A binder for this site on the DUF1659 domain-containing protein from Clostridium faces a mixed chemical problem. A helix and a neighbouring strand present a largely nonpolar surface, bordered by charged side chains, an amide and a loop with exposed backbone. Covering the nonpolar part means accommodating these polar groups as well.

The target sequence is: MAVTKSIETASLSIEVQSGTDKAGLPVYTKKTFSSVKTDAAAQNVYDVAEAIKGVMEAKTRDYFINESSSLVNA

The starting binder is a nanobody (VHH): QLQLVESGGGLVQAGGSLRLSCTASGSTYSMGWFRQGPGKEREFVAVIFEVVGLLYYVDSVKGRFTISRDNAKNTLYLQMNSLKSEDTAVYYCAAISSRNLSLRYWGKGTRVTVSS

Here is the predicted structure of the unmutated complex.
Amino acid sequence: MAVTKSIETASLSIEVQSGTDKAGLPVYTKKTFSSVKTDAAAQNVYDVAEAIKGVMEAKTRDYFINESSSLVNA
Amino acid sequence: QLQLVESGGGLVQAGGSLRLSCTASGSTYSMGWFRQGPGKEREFVAVIFEVVGLLYYVDSVKGRFTISRDNAKNTLYLQMNSLKSEDTAVYYCAAISSRNLSLRYWGKGTRVTVSS
Repeated sequence: MAVTKSIETASLSIEVQSGTDKAGLPVYTKKTFSSVKTDAAAQNVYDVAEAIKGVMEAKTRDYFINESSSLVNA
Repeated sequence: QLQLVESGGGLVQAGGSLRLSCTASGSTYSMGWFRQGPGKEREFVAVIFEVVGLLYYVDSVKGRFTISRDNAKNTLYLQMNSLKSEDTAVYYCAAISSRNLSLRYWGKGTRVTVSS
């Protein structure tokens, strides 16, 4: 018997410029796209983030995969 | 050479619905919809990335429009509900055939007119 980790959900976050601060520096907020396939390859998720950036009119910064996993002792 | 053929446009009263179709002549990496209203620049509407299962919509259509794809028919759909006069535009199907994001193919467009 061993505890296993099982991915239940995944999402993509893209940091998108939402404005500027008092000093004129860019401010970024995360825009999150839920329902990413839990077995999606990281390269495919990256390519999709790049494609979404291409249709956004705002500047972007970093991309993130967010994963939520259950812990099961079986 | 990837070819895209749109259909399903027409005249509809505000609050009504239309379903647009776009058939692709070959495999695509991603497919989406753009639109150009009278006197406006072309704007993004919706895109589907089946490889990761992700859909993305512009905020103004979120909750009213649904993008979907039938892979067996190489056909992209846009179900448009609760239509408003501001949705009046020529709707274009767009596709990227490979990971080369700089090469995007366009259909000829299908006209949607929403009357008040």

Residues are numbered sequentially along each chain, not by an antibody scheme. All structures here are computed, and each change in binding is a model's assessment of the predicted interface rather than a measurement.

At the start, most contacts come from the binder's CDR2 region, where F49, V52, L54 and Y56 cover a target surface that includes F33, V48, A51 and I52. In CDR3, binder R99 forms a salt bridge with target D47. Each design is compared with the working design, the best one so far.

## Design 1: I96L+S98G+L101K

With I96L+S98G+L101K in CDR3, predicted binding is essentially unchanged. Binder positions 96 and 98 have no consistent target contact before or after. L101 lies against target A51, whereas the lysine finds no lasting partner, which suggests that this contact contributes little. The starting sequence remains the working design.

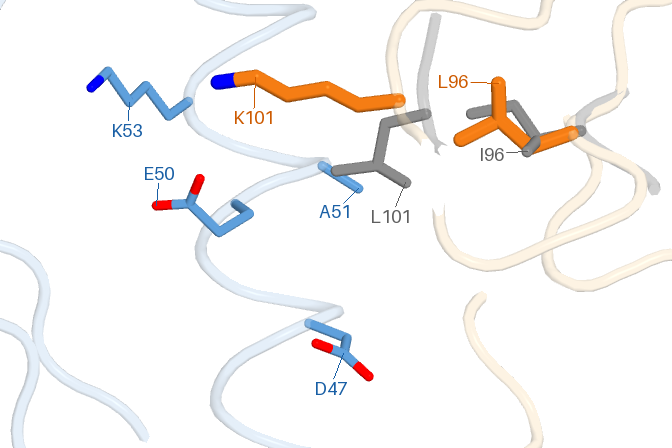
Binder edits L101K and I96L are shown with target D47, E50, A51 and K53, with old side chains gray, new ones orange and target residues blue. These views use one predicted model apiece and draw its polar contacts as dashes; the text follows the consensus of the predictions, so the two can differ.

## Design 2: F49M+V52Y+Y56I

F49M+V52Y+Y56I is predicted to impair binding severely and is discarded. Beforehand, binder F49 covers V48, A51 and I52 on the target helix, binder V52 sits where that helix meets a loop, and binder Y56 spans strand and helix. The variant cannot be placed reliably on the target. Three well-connected side chains change shape together, so none can be singled out.

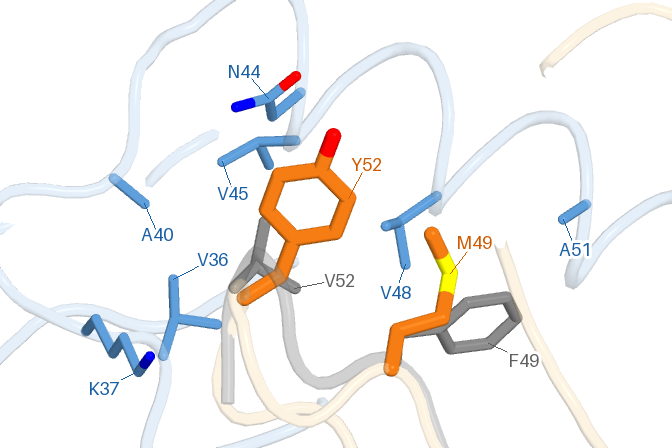
Binder edits V52Y and F49M are laid onto the earlier pose beside target K37, N44, V48 and A51.

## Design 3: Y29F

Y29F, in CDR1, is predicted to improve binding and enters the working design. The tyrosine only grazes target N44 and D47, while the phenylalanine rests against target D47 and V48. Removing the hydroxyl probably lets the ring settle on the helix without burying a polar group. The gain comes despite two losses: binder R99 gives up its salt bridge to target D47, and binder L101 leaves target A51.

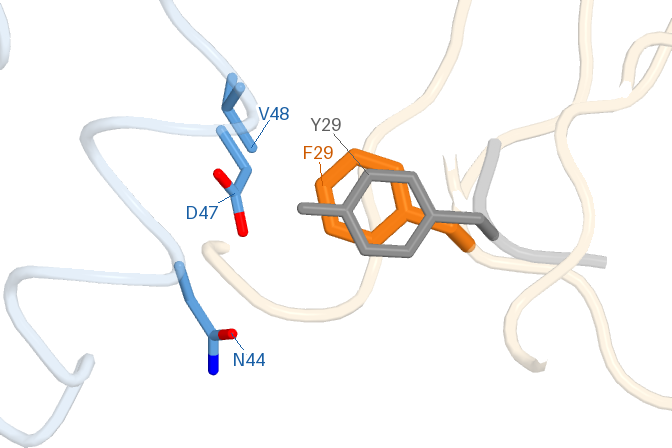
Binder edit Y29F is shown with target N44, D47 and V48.

## Design 4: G53T+Y56E+L101N

Computed binding goes down sharply with G53T+Y56E+L101N, and the edits are dropped. In the working design, binder G53 skims target S35 and K37, binder L101 now lies against target D47, and binder Y56 covers target K31, F33, I52 and V55. No dependable complex emerges for the variant. A carboxylate in place of a ring on that mostly nonpolar patch is a plausible cause, though it is not isolated.

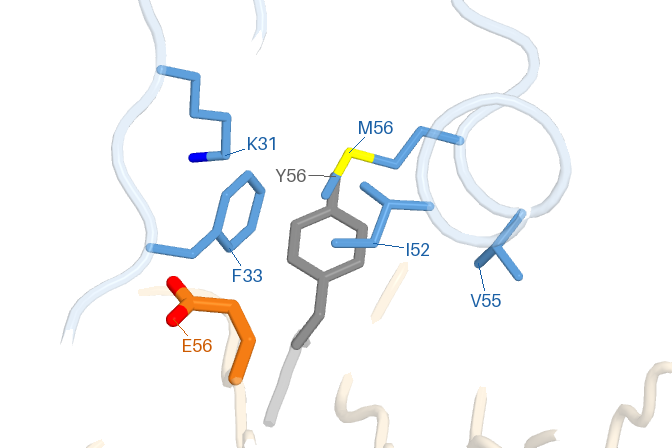
Binder edit Y56E is shown with target K31, F33, I52, V55 and M56.

## Design 5: F49I

F49I alone is expected to reduce affinity greatly, so F49 stays. The phenyl ring lies across target V48, A51 and I52, and with isoleucine the binder's placement becomes uncertain. Both side chains are hydrophobic, so the site appears to demand shape as well as nonpolar character.

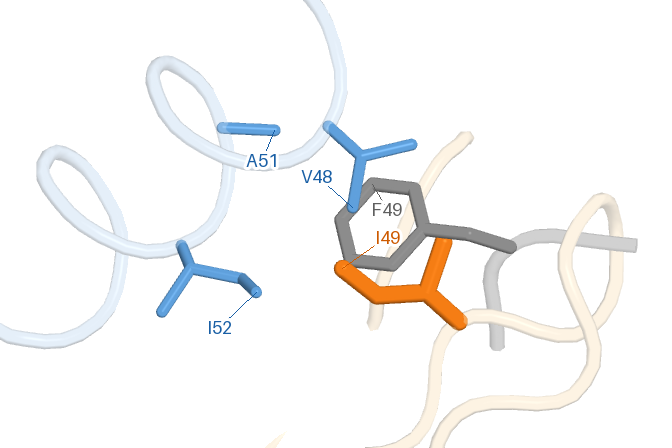
Binder edit F49I is shown with target V48, A51 and I52.

## Design 6: L54K+I96V+L101V

For L54K+I96V+L101V, predicted binding is much reduced, and the working design stands. Binder L54 sits among target L12, F33 and V36, while binder I96 brushes target A51 and binder L101 meets target D47. The new contacts cannot be assigned with confidence. Placing a lysine charge among nonpolar residues is the likeliest cost, although the two valines may contribute.

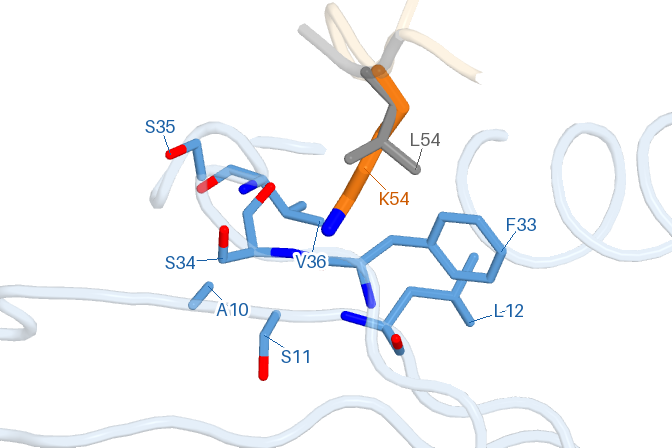
Binder edit L54K is laid onto the earlier pose beside target L12, F33 and V36.

## Design 7: V52Y

With V52Y alone, computed binding falls steeply, and the valine is retained. Binder V52 fits among target A40, N44, V45 and V48 while its backbone hydrogen-bonds to the backbone of target K37. The tyrosine variant has no well-defined position on the target. Its ring is probably too large for this niche, and making room could pull the two backbones apart.

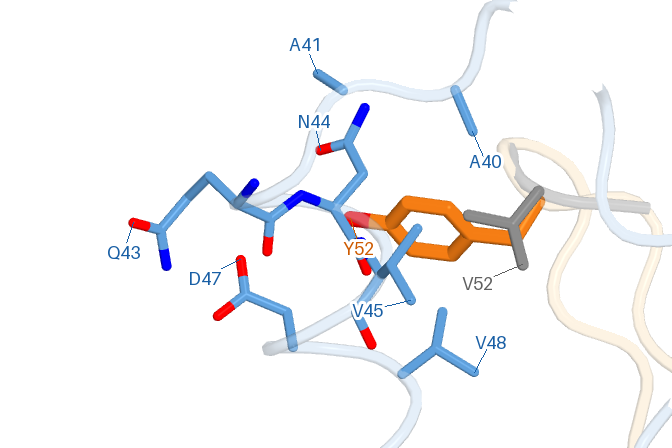
Binder edit V52Y is laid onto the earlier pose beside target A40, N44, V45 and V48.

## Design 8: F49L

F49L is predicted to impair binding heavily and is not kept. The ring's contacts with target V48, A51 and I52 give way to an uncertain arrangement. Leucine lacks isoleucine's branch next to the backbone yet also fares badly, which points to loss of the broad ring as the shared problem.

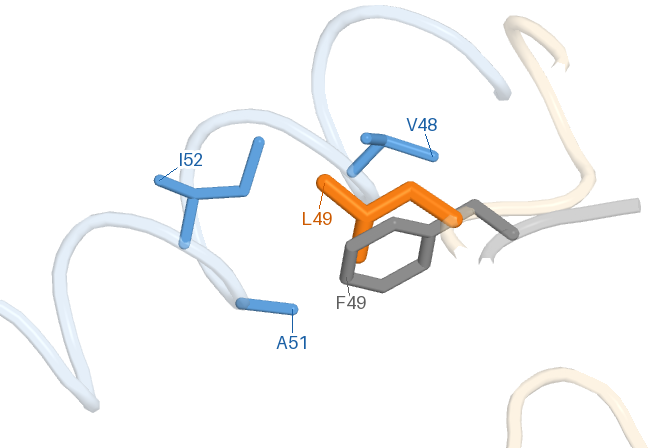
Binder edit F49L is laid onto the earlier pose beside target V48, A51 and I52.

## Design 9: F29S+G53K+L54F

F29S+G53K+L54F is expected to reduce affinity markedly and is set aside. The edits remove the ring lying on target D47 and V48, add a positive charge near target K37, and enlarge the side chain facing target L12, F33 and V36. Each could be costly, but the modelled complex is too uncertain to distinguish them.

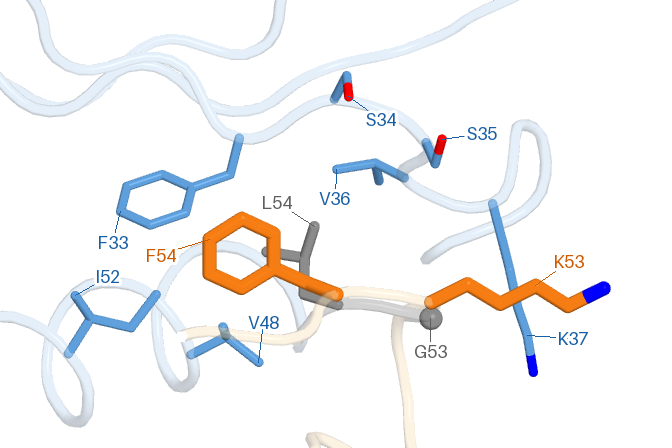
Binder edits L54F and G53K are laid onto the earlier pose beside target F33, S35, V36 and K37.

## Design 10: F49V

Predicted binding is greatly reduced by F49V, so the working design keeps its phenylalanine. The variant finds no reliable fit, and valine is presumably too short to span target V48, A51 and I52 as the ring does. This agrees with the isoleucine and leucine results.

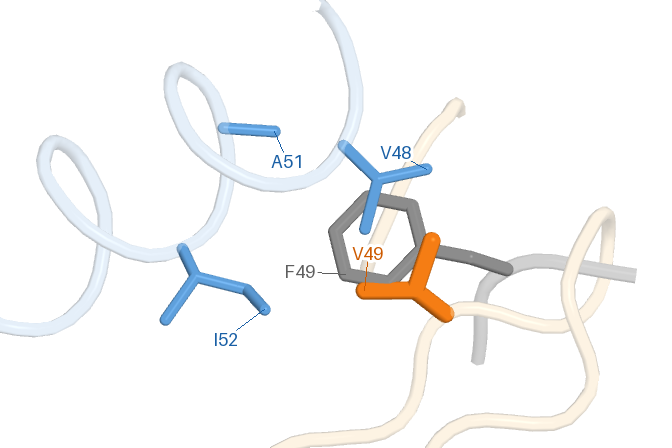
Binder edit F49V is shown with target V48, A51 and I52.

## Design 11: E50Y+G53Q+L101S

Computed binding goes down with E50Y+G53Q+L101S, which is not carried forward. Binder E50 makes a backbone hydrogen bond with target K37, whereas Y50 hardly reaches that residue. Binder Q53 gains closer contact with K37 than the glycine has, but S101 loses the leucine's contact with target D47. The losses seem to outweigh the gain, though their separate effects are unknown.

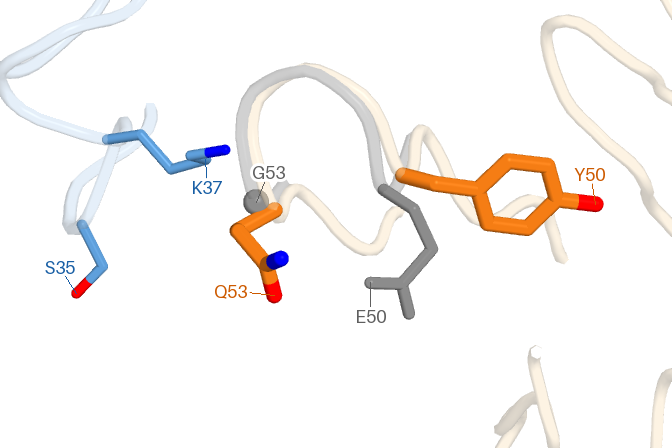
Binder edits G53Q and E50Y are shown with target S35 and K37.

## Design 12: F49W

F49W is predicted to impair binding, less severely than the aliphatic replacements, and is dropped. Tryptophan still covers target V48, A51 and I52, but binder Y56 loses contact with target K31 and I52. An aromatic face evidently suits the position, while the larger indole may disturb its neighbour.

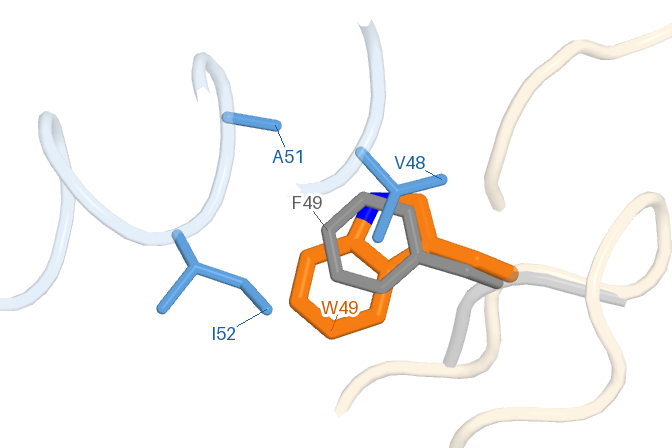
Binder edit F49W is shown with target V48, A51 and I52.

## Design 13: L101R

L101R is expected to enhance affinity and joins the working design. Leucine offers target D47 only a nonpolar surface. Arginine keeps that contact and adds a salt bridge to D47 and a hydrogen bond to target N44, a likely source of the gain. Lysine makes no such pairing in design 1, but that design carries other edits and derives from a binder whose R99 already engages D47.

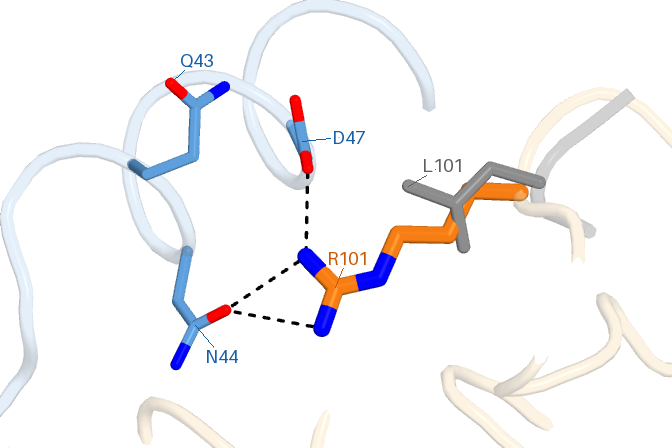
Binder edit L101R is shown with target Q43, N44 and D47.

## Design 14: S102T

S102T leaves predicted binding about the same and is not adopted. Neither serine nor threonine at this CDR3 position makes sustained contact with the target, so the added methyl group appears to have nothing to engage.

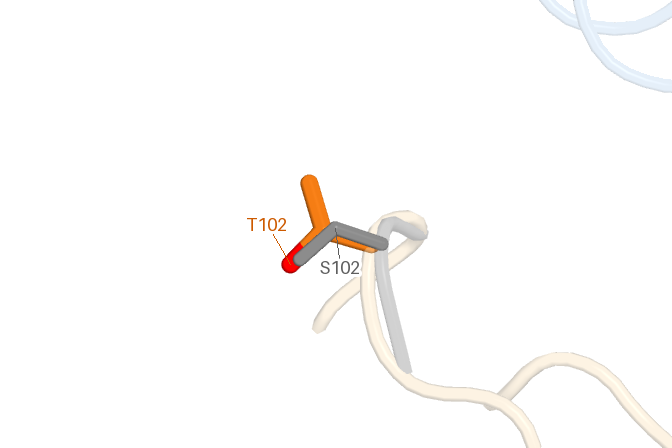
Binder edit S102T is shown, with no target residue close enough to draw.

## Design 15: V51I+L54V+L55T

With V51I+L54V+L55T, computed binding goes up, and all three edits pass into the working design. Binder I51 meets target N44 as the valine does. At binder position 54, valine keeps target F33 but exchanges L12 and V36 for V48 on the target helix. Binder T55 lightly brushes target F33, where L55 has no regular contact. The loop may fit more snugly overall, but no single edit can take the credit.

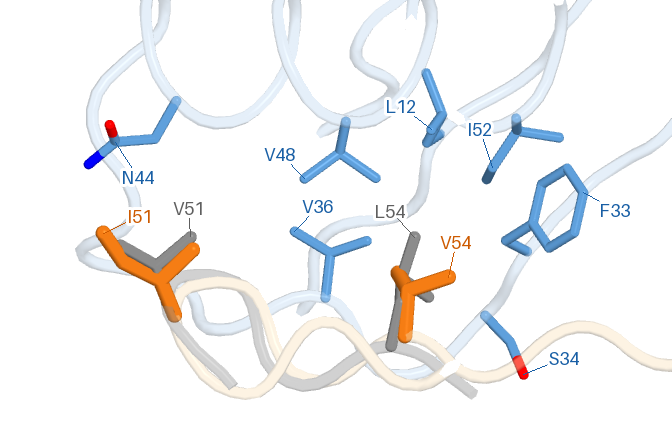
Binder edits L54V and V51I are shown with target L12, F33, V36, N44 and V48.

## Design 16: S102T

When S102T is made on the updated working design, predicted binding is again practically unchanged. Neither side chain engages the target consistently, even after the CDR2 edits, and serine stays.

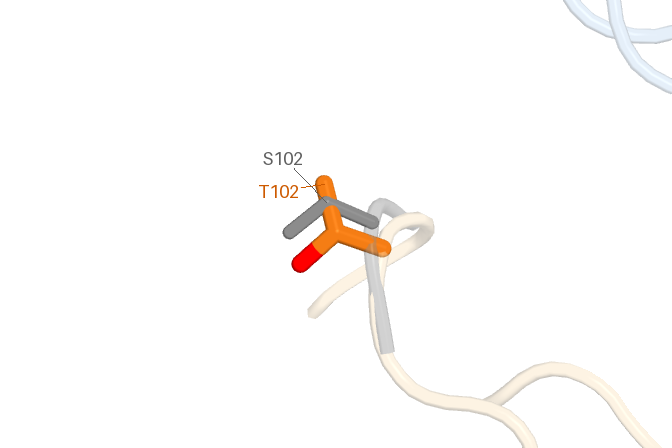
Binder edit S102T is shown alone, as no target residue is near enough to draw.

## Design 17: I51H+V54W+T55R

I51H+V54W+T55R is predicted to impair binding strongly and is discarded. The replaced binder residues lie against target N44, F33 and V48, and the variant cannot be positioned with confidence. Tryptophan may overfill the space between target F33 and V48, although the histidine and arginine could also be responsible.

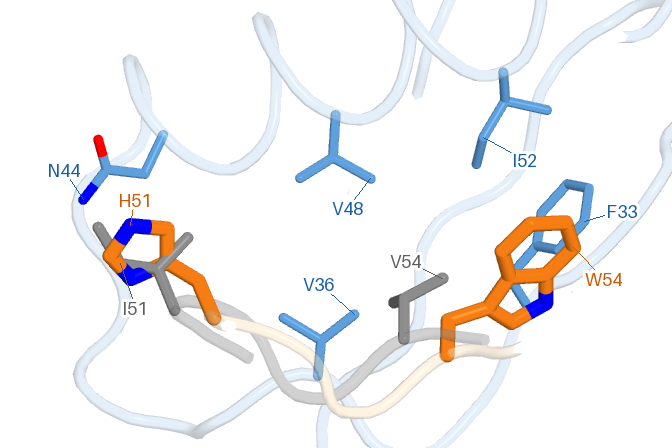
Binder edits V54W and I51H are shown with target F33, V36, N44, V48 and I52.

## The resulting binder

The best overall is design 15, which carries Y29F+V51I+L54V+L55T+L101R. Its predicted binding is far better than that of the start, and its interface is modelled with moderate confidence.

Its sequence is: QLQLVESGGGLVQAGGSLRLSCTASGSTFSMGWFRQGPGKEREFVAVIFEIVGVTYYVDSVKGRFTISRDNAKNTLYLQMNSLKSEDTAVYYCAAISSRNRSLRYWGKGTRVTVSS

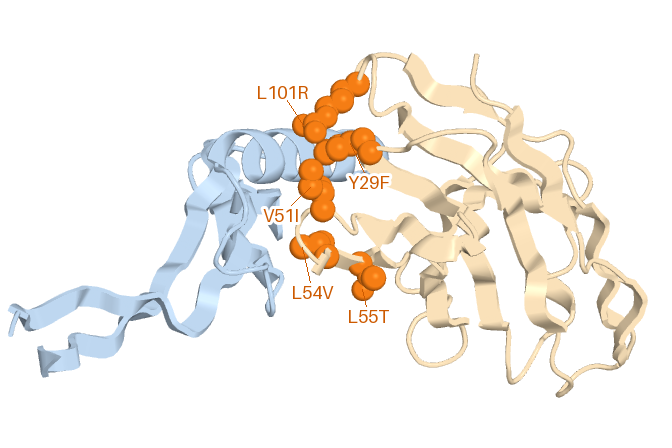
The whole final complex is shown with the target pale blue, the binder pale orange and side chains that differ from the start as orange spheres.

The predictions favor a closely fitted nonpolar core. Binder position 49 is best served by phenylalanine over target V48, A51 and I52, and position 52 by a compact side chain such as valine, its backbone paired with target K37. Single edits support both choices. Combined edits suggest, less directly, a modest aliphatic residue at binder position 54 and tyrosine at 56, which in the final complex also reaches target M56. Binder framework residues F34 and F44 cover target V55 but are untested.

At the rim, the predictions favor binder F29 against the helix and R101 to pair with target D47 and N44. They disfavor smaller aliphatic residues or tryptophan at binder position 49 and a large ring at 52. Charge or extra bulk at 54, an acid at 56 and loss of the backbone hydrogen bond at 50 also look best avoided, although each occurs only alongside other edits.